Side-chain swaps in an antibody Fv against RbfA

The target, bacterial 30S ribosome-binding factor RbfA: MSFRHLQMSELIQKGVADIMLKEIDFPKGCLVTVIRVETSKDCKEAKIYISILPNAFIGKILTLFNKRKSFFKHLICKKLSLKHSPEIEFIIENDYDNI

The starting antibody Fv, heavy and light variable domains: VH: QVQLQQSGAELVKPGASVKLSCKASGYTGTFYMIYWVKQRPGQGLEWIGEILPAIDETNFNEKFKSKATLTVDKSSSTAYMQLSSLTSEDSAVYYCTRDDVVTYWGQGTLVTVSA VL: DIQMTQSPASLSVSVGETVTITCRASENLYINLAWYQQKQGKSPQLLVYAAVTLADGVPSRFSGSGSGTQYSLKINSLQSEDFGSYYCQHDGVKTVTFGGGTKLEIK

Structure prediction before any mutation:
Amino acid sequence: MSFRHLQMSELIQKGVADIMLKEIDFPKGCLVTVIRVETSKDCKEAKIYISILPNAFIGKILTLFNKRKSFFKHLICKKLSLKHSPEIEFIIENDYDNI
Amino acid sequence: QVQLQQSGAELVKPGASVKLSCKASGYTGTFYMIYWVKQRPGQGLEWIGEILPAIDETNFNEKFKSKATLTVDKSSSTAYMQLSSLTSEDSAVYYCTRDDVVTYWGQGTLVTVSA
Amino acid sequence: DIQMTQSPASLSVSVGETVTITCRASENLYINLAWYQQKQGKSPQLLVYAAVTLADGVPSRFSGSGSGTQYSLKINSLQSEDFGSYYCQHDGVKTVTFGGGTKLEIK
């Protein structure tokens, strides 16, 4: 079993968290957290599970992140010195499986 | 704290082009989108298109694809919209916005197309 | 593309009345809907974003509600400074869409 996709998941999680901290101006009272990243075994696709509070922001932020996924892919590649970016998708977390 | 300063009013002739500017200050993050909105006198708001400055990626309302060109000068934090082949239909106030999770609007630029 | 129908197109009301403006979309907006106020000669001002969240400094007499394809802006106990035009807006993946607007006039 290859461990490459598990290492990639950890790197993407830290990278996205850092990008959100440094590059995005969230309104007061809005919290977005990267819960986990699922990277395909061939490292060509990654699902980024996020928690968004309050619930009223879910639609707005999910739409913004997926509309602007090219921004994240660009910075992830730059930050991690990757030759090619995995295809990414942001998904709202179902709380039960992660807590 | 975020401020958008748009260029001054323009009086132009039919068939000409005009280039409008929108300078941002007060925030240094790069996630934001710049989009432009048209409003004719007494009419509603109409989205023209957008640019994601971090990667120079644009997206347009089909109605404006051949009318408008969007660019950004990152060193001056200034976005530009060029309108080509002007007609009286292009007489309007044009707003720029800086769109992140929260949206900021410029003061608008009046363009008048008159013979 | 998303179609958004805002109603009514205009409304003539008195100070102190309660007003409801609606915005209907051709598809689910997932609460990604904003409301703007525009006074004559001014740029639009954000009132509500994410369907229900008041922007900073907006009086509590304004409230947003709705989900799916139907959204509303409610103005309780209307004040003289509330007259002007109101727009709903959706920032979608492909396009940004505004409602047709509602002109709120003094009766």

The site takes in target residues Lys22 to Pro27, mostly loop, and helical residues between Ala56 and His74. Numbering runs sequentially along each chain. Antibody residues are marked heavy or light, and all others belong to the target. Every structure and every effect of a swap comes from computation, not measurement. Each round starts from the parent sequence, the best design so far.

Round 1. What do heavy glycine 29 to serine, methionine 33 to isoleucine and aspartate 100 to glycine do to affinity? Prediction: They reduce it, so the parent sequence stays. Heavy Ser29 gains a hydrogen bond to the Glu23 backbone, and heavy Ile33 adds Lys67 to the methionine's contact with Arg68. Heavy Gly100 gives up only faint contacts with Ile24 and Asp25. These changes do not explain the decline, and no single swap can be blamed.

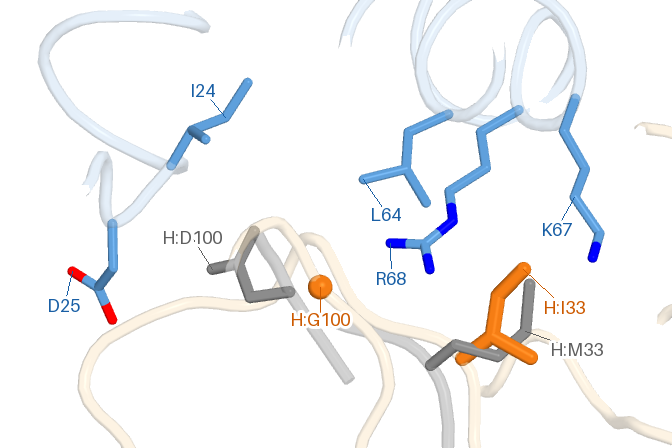
Heavy aspartate 100 to glycine and methionine 33 to isoleucine near Ile24, Asp25, Leu64, Lys67 and Arg68, with old side chains gray, new ones orange and target residues blue. These views use one predicted model apiece and draw its polar contacts as dashes; the text follows the consensus of the predictions, so the two can differ.

Round 2. True or false: with heavy leucine 52 to isoleucine, the antibody binds less tightly than the parent sequence. Prediction: True, and the swap is dropped. Both side chains rest against Arg68. Elsewhere, heavy Met33 gains Lys67 and heavy Val101 gains Ile61, while light Asn32 loses Lys60. Isoleucine branches closer to the backbone and may fit less comfortably, but the contacts give no clear reason.

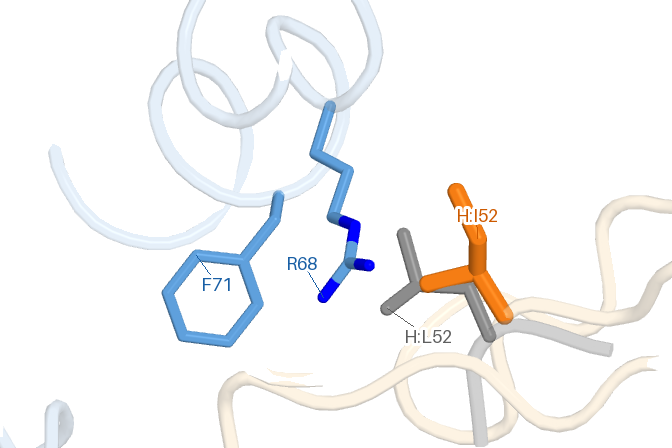
Heavy leucine 52 to isoleucine, with target Arg68 and Phe71.

Round 3. Suppose the swaps are heavy phenylalanine 31 to tyrosine, glutamate 50 to lysine and leucine 52 to phenylalanine. Is that an upgrade for binding? Prediction: No, a large downgrade, and all are discarded. The variant has no reliable docked structure. In the parent sequence, heavy Phe31 nestles among Ile24, Leu64, Phe65, Arg68, Phe71 and Phe72, and heavy Glu50 forms a salt bridge with Lys67. A hydroxyl in that greasy pocket, a positive charge facing Lys67 or a bulky ring beside Arg68 could each be harmful.

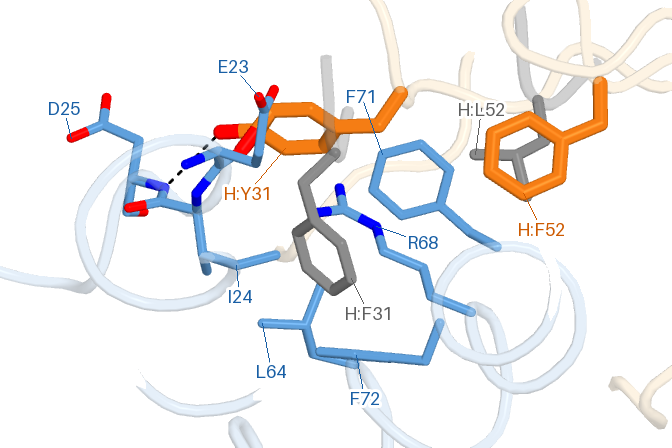
Heavy phenylalanine 31 to tyrosine and leucine 52 to phenylalanine, with target Ile24, Leu64, Arg68, Phe71 and Phe72.

Round 4. Does heavy valine 101 to methionine give tighter binding than the parent sequence? Prediction: No, binding is essentially unchanged, and valine stays. In CDR-H3, the valine touches Pro27 and Phe57. Methionine keeps Pro27 and trades Phe57 for Phe26, Ile61 and Leu64. This hydrophobic patch seems to accept either side chain without rewarding the longer one.

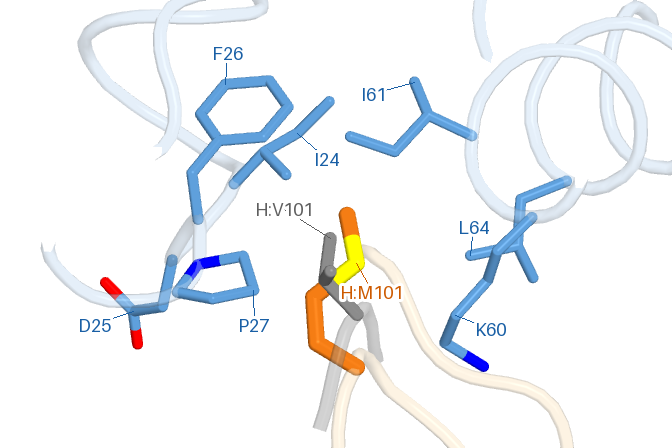
Heavy valine 101 to methionine, with target Phe26, Pro27, Ile61 and Leu64.

Round 5. How does affinity respond to heavy phenylalanine 31 to aspartate, light asparagine 32 to arginine and light aspartate 91 to glutamine? Prediction: It falls sharply, so the parent sequence stands. No dependable complex emerges, leaving only the old contacts as clues. The swaps put a charge where a ring filled the hydrophobic pocket, bring arginine close to Lys60, and remove the acid that paired with Lys60 and Lys67. Any of these could be responsible.

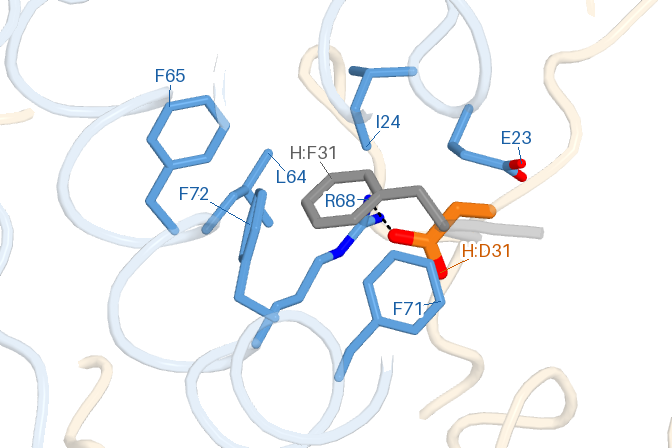
Heavy phenylalanine 31 to aspartate, with target Ile24, Leu64, Phe65, Arg68, Phe71 and Phe72.

Round 6. True or false: light asparagine 32 to histidine with light valine 52 to tyrosine weakens binding. Prediction: False; binding is roughly equal, and neither is kept. Light His32 leaves Gly59 and Lys60 to hydrogen-bond with Thr63. Light Tyr52 finds no stable contact, where valine only grazed Ala56. Light Asp91 loses its salt bridge to Lys60, but new packing appears on Ala56, Lys60 and Ile61, so gains and losses may cancel.

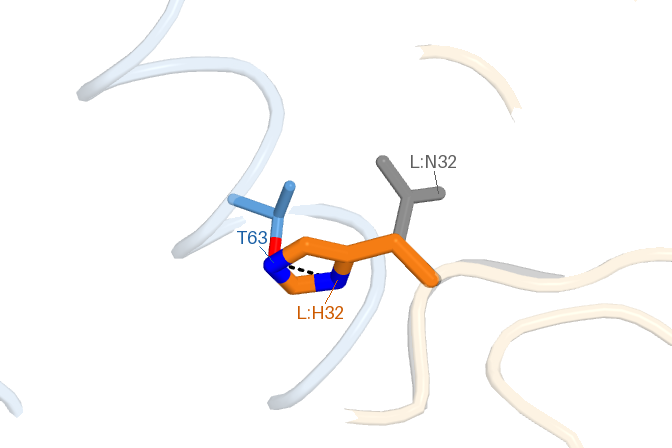
Light asparagine 32 to histidine beside target Thr63, with the old antibody overlaid on the new pose.

Round 7. Suppose heavy threonine 30 to asparagine is swapped in. Is that an upgrade for binding? Prediction: No, more of a wash, and threonine stays. Asparagine preserves the hydrogen bond to Glu23, adds a backbone-to-backbone bond with it and touches Phe71. Extra contacts evidently need not improve a design.

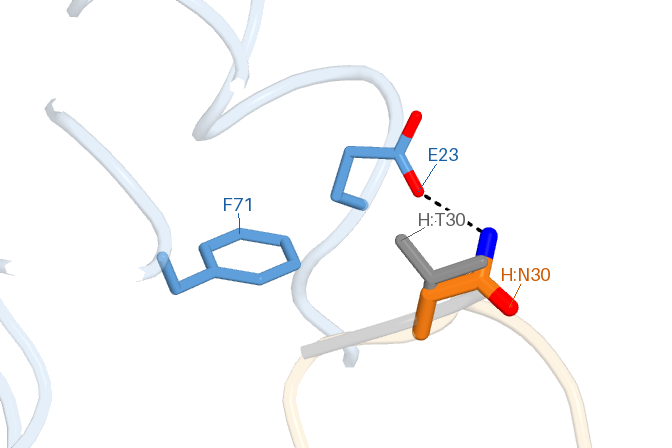
Heavy threonine 30 to asparagine, with target Glu23 and Phe71.

Round 8. With heavy alanine 54 to glycine, heavy valine 101 to threonine and light aspartate 91 to serine, does the antibody bind more tightly? Prediction: No, binding is far weaker, and the swaps are dropped. No trustworthy pose is found. Glycine removes the methyl that met Phe71, threonine brings a hydroxyl to the patch at Pro27 and Phe57, and serine cannot form salt bridges with Lys60 and Lys67. As in round 5, light Asp91 is one suspect among several.

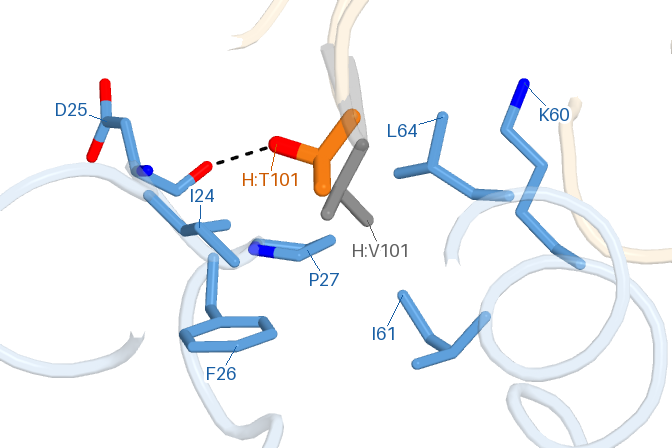
Heavy valine 101 to threonine, with target Phe26, Pro27, Ile61 and Leu64.

Round 9. What does heavy isoleucine 55 to phenylalanine do to affinity? Prediction: It reduces it, so isoleucine remains. This CDR-H2 residue lies against Ser70 and His74. The ring keeps His74 but exchanges Ser70 for Phe71. Aromatic neighbours might seem inviting, yet the result suggests that isoleucine's shape suits this helix surface better.

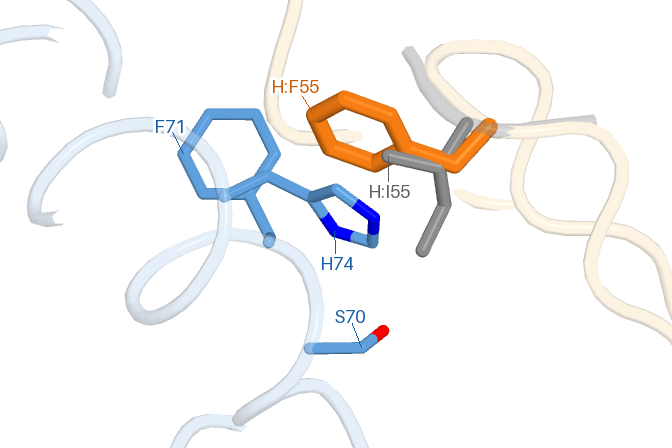
Heavy isoleucine 55 to phenylalanine, with target Ser70, Phe71 and His74.

Round 10. True or false: heavy aspartate 100 to glycine with light threonine 95 to serine weakens binding. Prediction: False; binding is tighter, and this becomes the parent sequence. The aspartate only brushed the target, including acidic Asp25, and light position 95 has no lasting contact before or after. Heavy Gly29 gains a backbone hydrogen bond to Asp25. Removing an acid near Asp25, or loosening CDR-H3, may help, though neither swap is tried alone. The same glycine appears in round 1, which suggests that its companions there cause that decline.

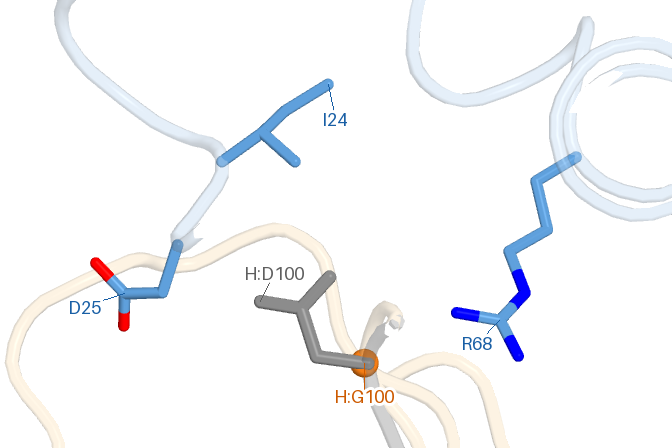
Heavy aspartate 100 to glycine, with target Ile24, Asp25 and Arg68.

Round 11. Suppose the swaps are heavy phenylalanine 31 to histidine and leucine 52 to glutamine. Is that an upgrade for binding? Prediction: No, a downgrade, and both are discarded. Heavy His31 hydrogen-bonds to Glu23 and Arg68 and still touches Phe71, but loses Ile24, Leu64, Phe65 and Phe72. Heavy Gln52 moves from Arg68 to Phe71, and backbone bonds from heavy Gly29 and Thr30 disappear. Polar contacts seem a poor trade for filling the pocket.

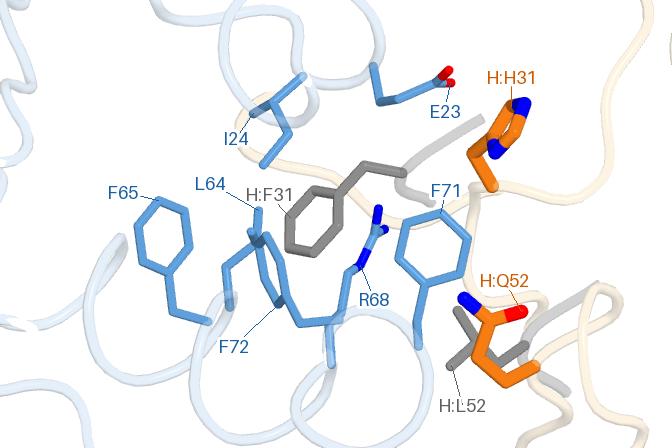
Heavy phenylalanine 31 to histidine and leucine 52 to glutamine, with target Glu23, Ile24, Leu64, Arg68 and Phe71.

Round 12. Do heavy tyrosine 27 to glycine, heavy phenylalanine 31 to isoleucine and light tyrosine 49 to asparagine tighten binding? Prediction: No, binding is weaker, and the parent sequence stays. Heavy Ile31 retains most of the pocket but misses Phe65. The heavy and light tyrosines lay against Asp25 and Phe57 respectively, and their replacements scarcely reach them. Lost aromatic packing is a plausible cause, though its source cannot be singled out.

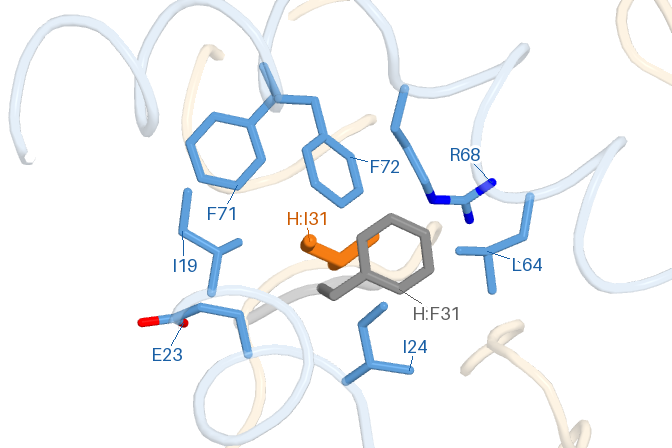
Heavy phenylalanine 31 to isoleucine, with target Ile24, Leu64, Arg68, Phe71 and Phe72.

Round 13. What does light isoleucine 31 to methionine do to affinity? Prediction: It raises it, and the swap is carried forward. Both residues touch Ala56, so the visible differences lie elsewhere. Light Tyr30 gains a backbone hydrogen bond with Gly59, heavy Thr30 meets Phe71 and heavy Met33 meets Lys67, while CDR-H1 loses backbone bonds to Glu23 and Asp25. The flexible, unbranched methionine may let the antibody settle differently against the helices.

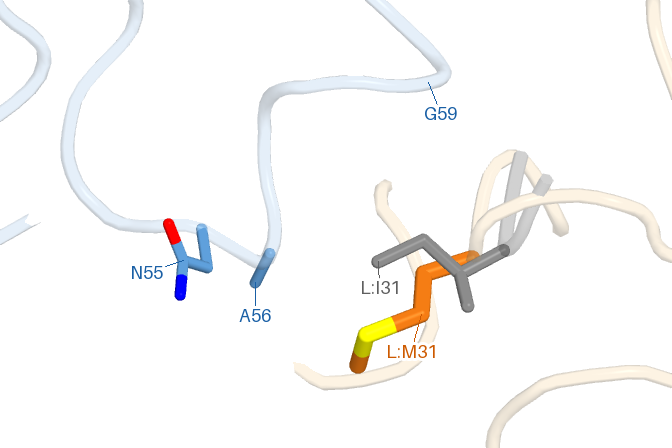
Light isoleucine 31 to methionine, with target Asn55, Ala56 and Gly59.

Round 14. True or false: heavy tyrosine 27 to histidine, heavy glutamate 57 to serine and light asparagine 32 to tyrosine together weaken binding. Prediction: True, so none is kept. Heavy position 27 loses an already faint touch on Asp25, and the shorter heavy Ser57 loses the glutamate's hydrogen bond to Ser70. Light Tyr32 shifts from Gly59 and Lys60 to Thr63. Backbone bonds to Glu23 return, but apparently cannot offset these changes and the heavy chain's reduced packing on Lys67, Arg68 and Phe71.

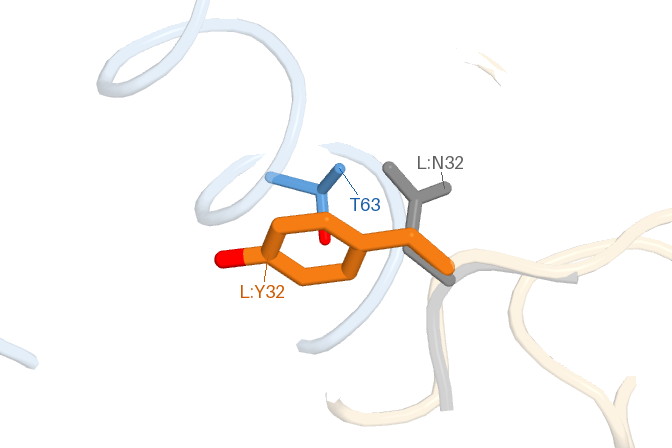
Light asparagine 32 to tyrosine beside target Thr63, with the old antibody overlaid on the new pose.

Round 15. Suppose heavy isoleucine 55 to leucine comes with light tyrosine 49 to arginine. Is that an upgrade for binding? Prediction: No, a downgrade, and the parent sequence stands. Heavy Leu55 keeps Ser70 and His74. Light Arg49, a framework residue, keeps Pro27 and Phe57 but loses Lys60, perhaps through charge repulsion. The heavy chain also regains Glu23 bonds and sheds packing as in round 14, so the cause is uncertain.

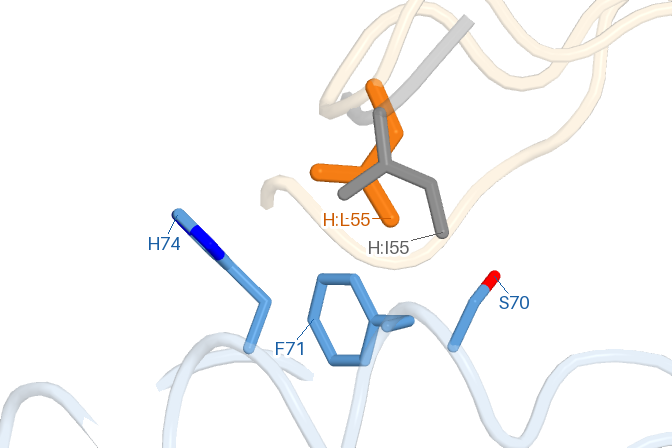
Heavy isoleucine 55 to leucine, with target Ser70, Phe71 and His74.

Round 16. With heavy threonine 30 to serine, heavy aspartate 99 to serine and light glycine 92 to serine, does the antibody bind more tightly? Prediction: Yes, and all three join the parent sequence. Heavy Ser30 leaves Phe71 but adds a backbone hydrogen bond to its existing bond with Glu23, and heavy Phe31 regains its own. Heavy Ser99 gives up the salt bridge to Arg68 while keeping the backbone bond, and light Ser92 keeps the backbone bond to Lys67. Credit cannot be divided, but the Arg68 salt bridge appears dispensable.

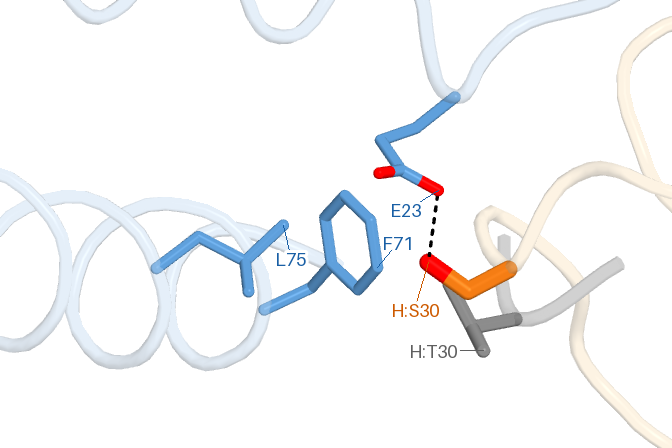
Heavy threonine 30 to serine, with target Glu23, Phe71 and Leu75.

Round 17. What does light aspartate 91 to threonine do to affinity? Prediction: It reduces it greatly, and aspartate stays. The CDR-L3 acid forms a salt bridge with Lys67, which neutral threonine cannot, and no credible complex remains. Because this swap is made alone, it points to light Asp91 as an anchor, whose loss could also account for rounds 5 and 8.

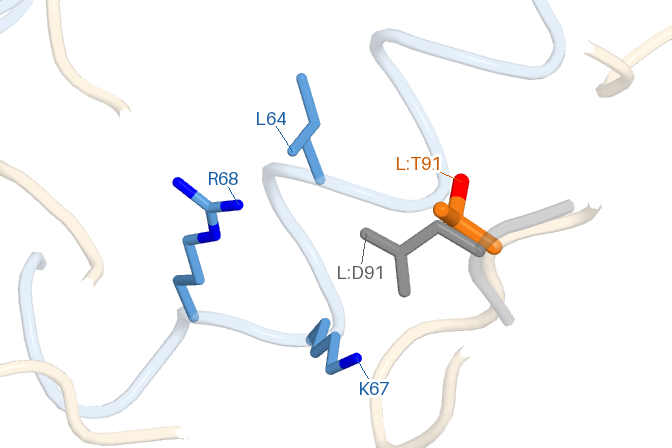
Light aspartate 91 to threonine near target Leu64, Lys67 and Arg68, with the variant overlaid on the earlier pose.

The best design overall comes from round 16: VH: QVQLQQSGAELVKPGASVKLSCKASGYTGSFYMIYWVKQRPGQGLEWIGEILPAIDETNFNEKFKSKATLTVDKSSSTAYMQLSSLTSEDSAVYYCTRSGVVTYWGQGTLVTVSA VL: DIQMTQSPASLSVSVGETVTITCRASENLYMNLAWYQQKQGKSPQLLVYAAVTLADGVPSRFSGSGSGTQYSLKINSLQSEDFGSYYCQHDSVKSVTFGGGTKLEIK

It carries heavy Ser30, Ser99 and Gly100 and light Met31, Ser92 and Ser95. Its interface is modelled with confidence, and it is predicted to bind far better than the start.

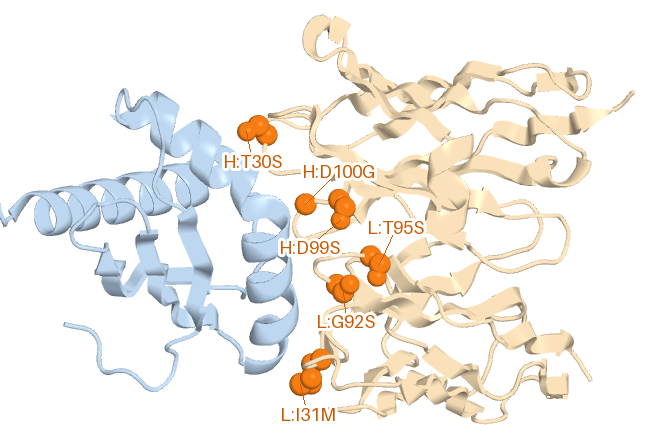
The final complex, with the target pale blue, the antibody pale orange and side chains that differ from the start as orange spheres.

For this target, the predictions favor acids around Lys67: above all light Asp91, and probably heavy Glu50. They favor phenylalanine at heavy 31, filling the pocket around Ile24, Leu64, Phe65 and Phe72, although its replacements are only tried alongside other swaps. Heavy Leu52 suits Arg68 and Phe71, and heavy Ile55 suits Ser70 and His74. The patch at Pro27 and Phe57 is well served by light Tyr49 and a hydrophobic residue at heavy 101.

The predictions also favor methionine at light 31 beside Ala56, and accommodate a small hydrogen-bonding residue at heavy 30 for Glu23 and small neutral residues at heavy 99 and 100. They argue against neutralizing light 91, making heavy 31 polar, putting isoleucine at heavy 52 or phenylalanine at heavy 55 and, more tentatively, placing positive charges near Lys60 and Lys67.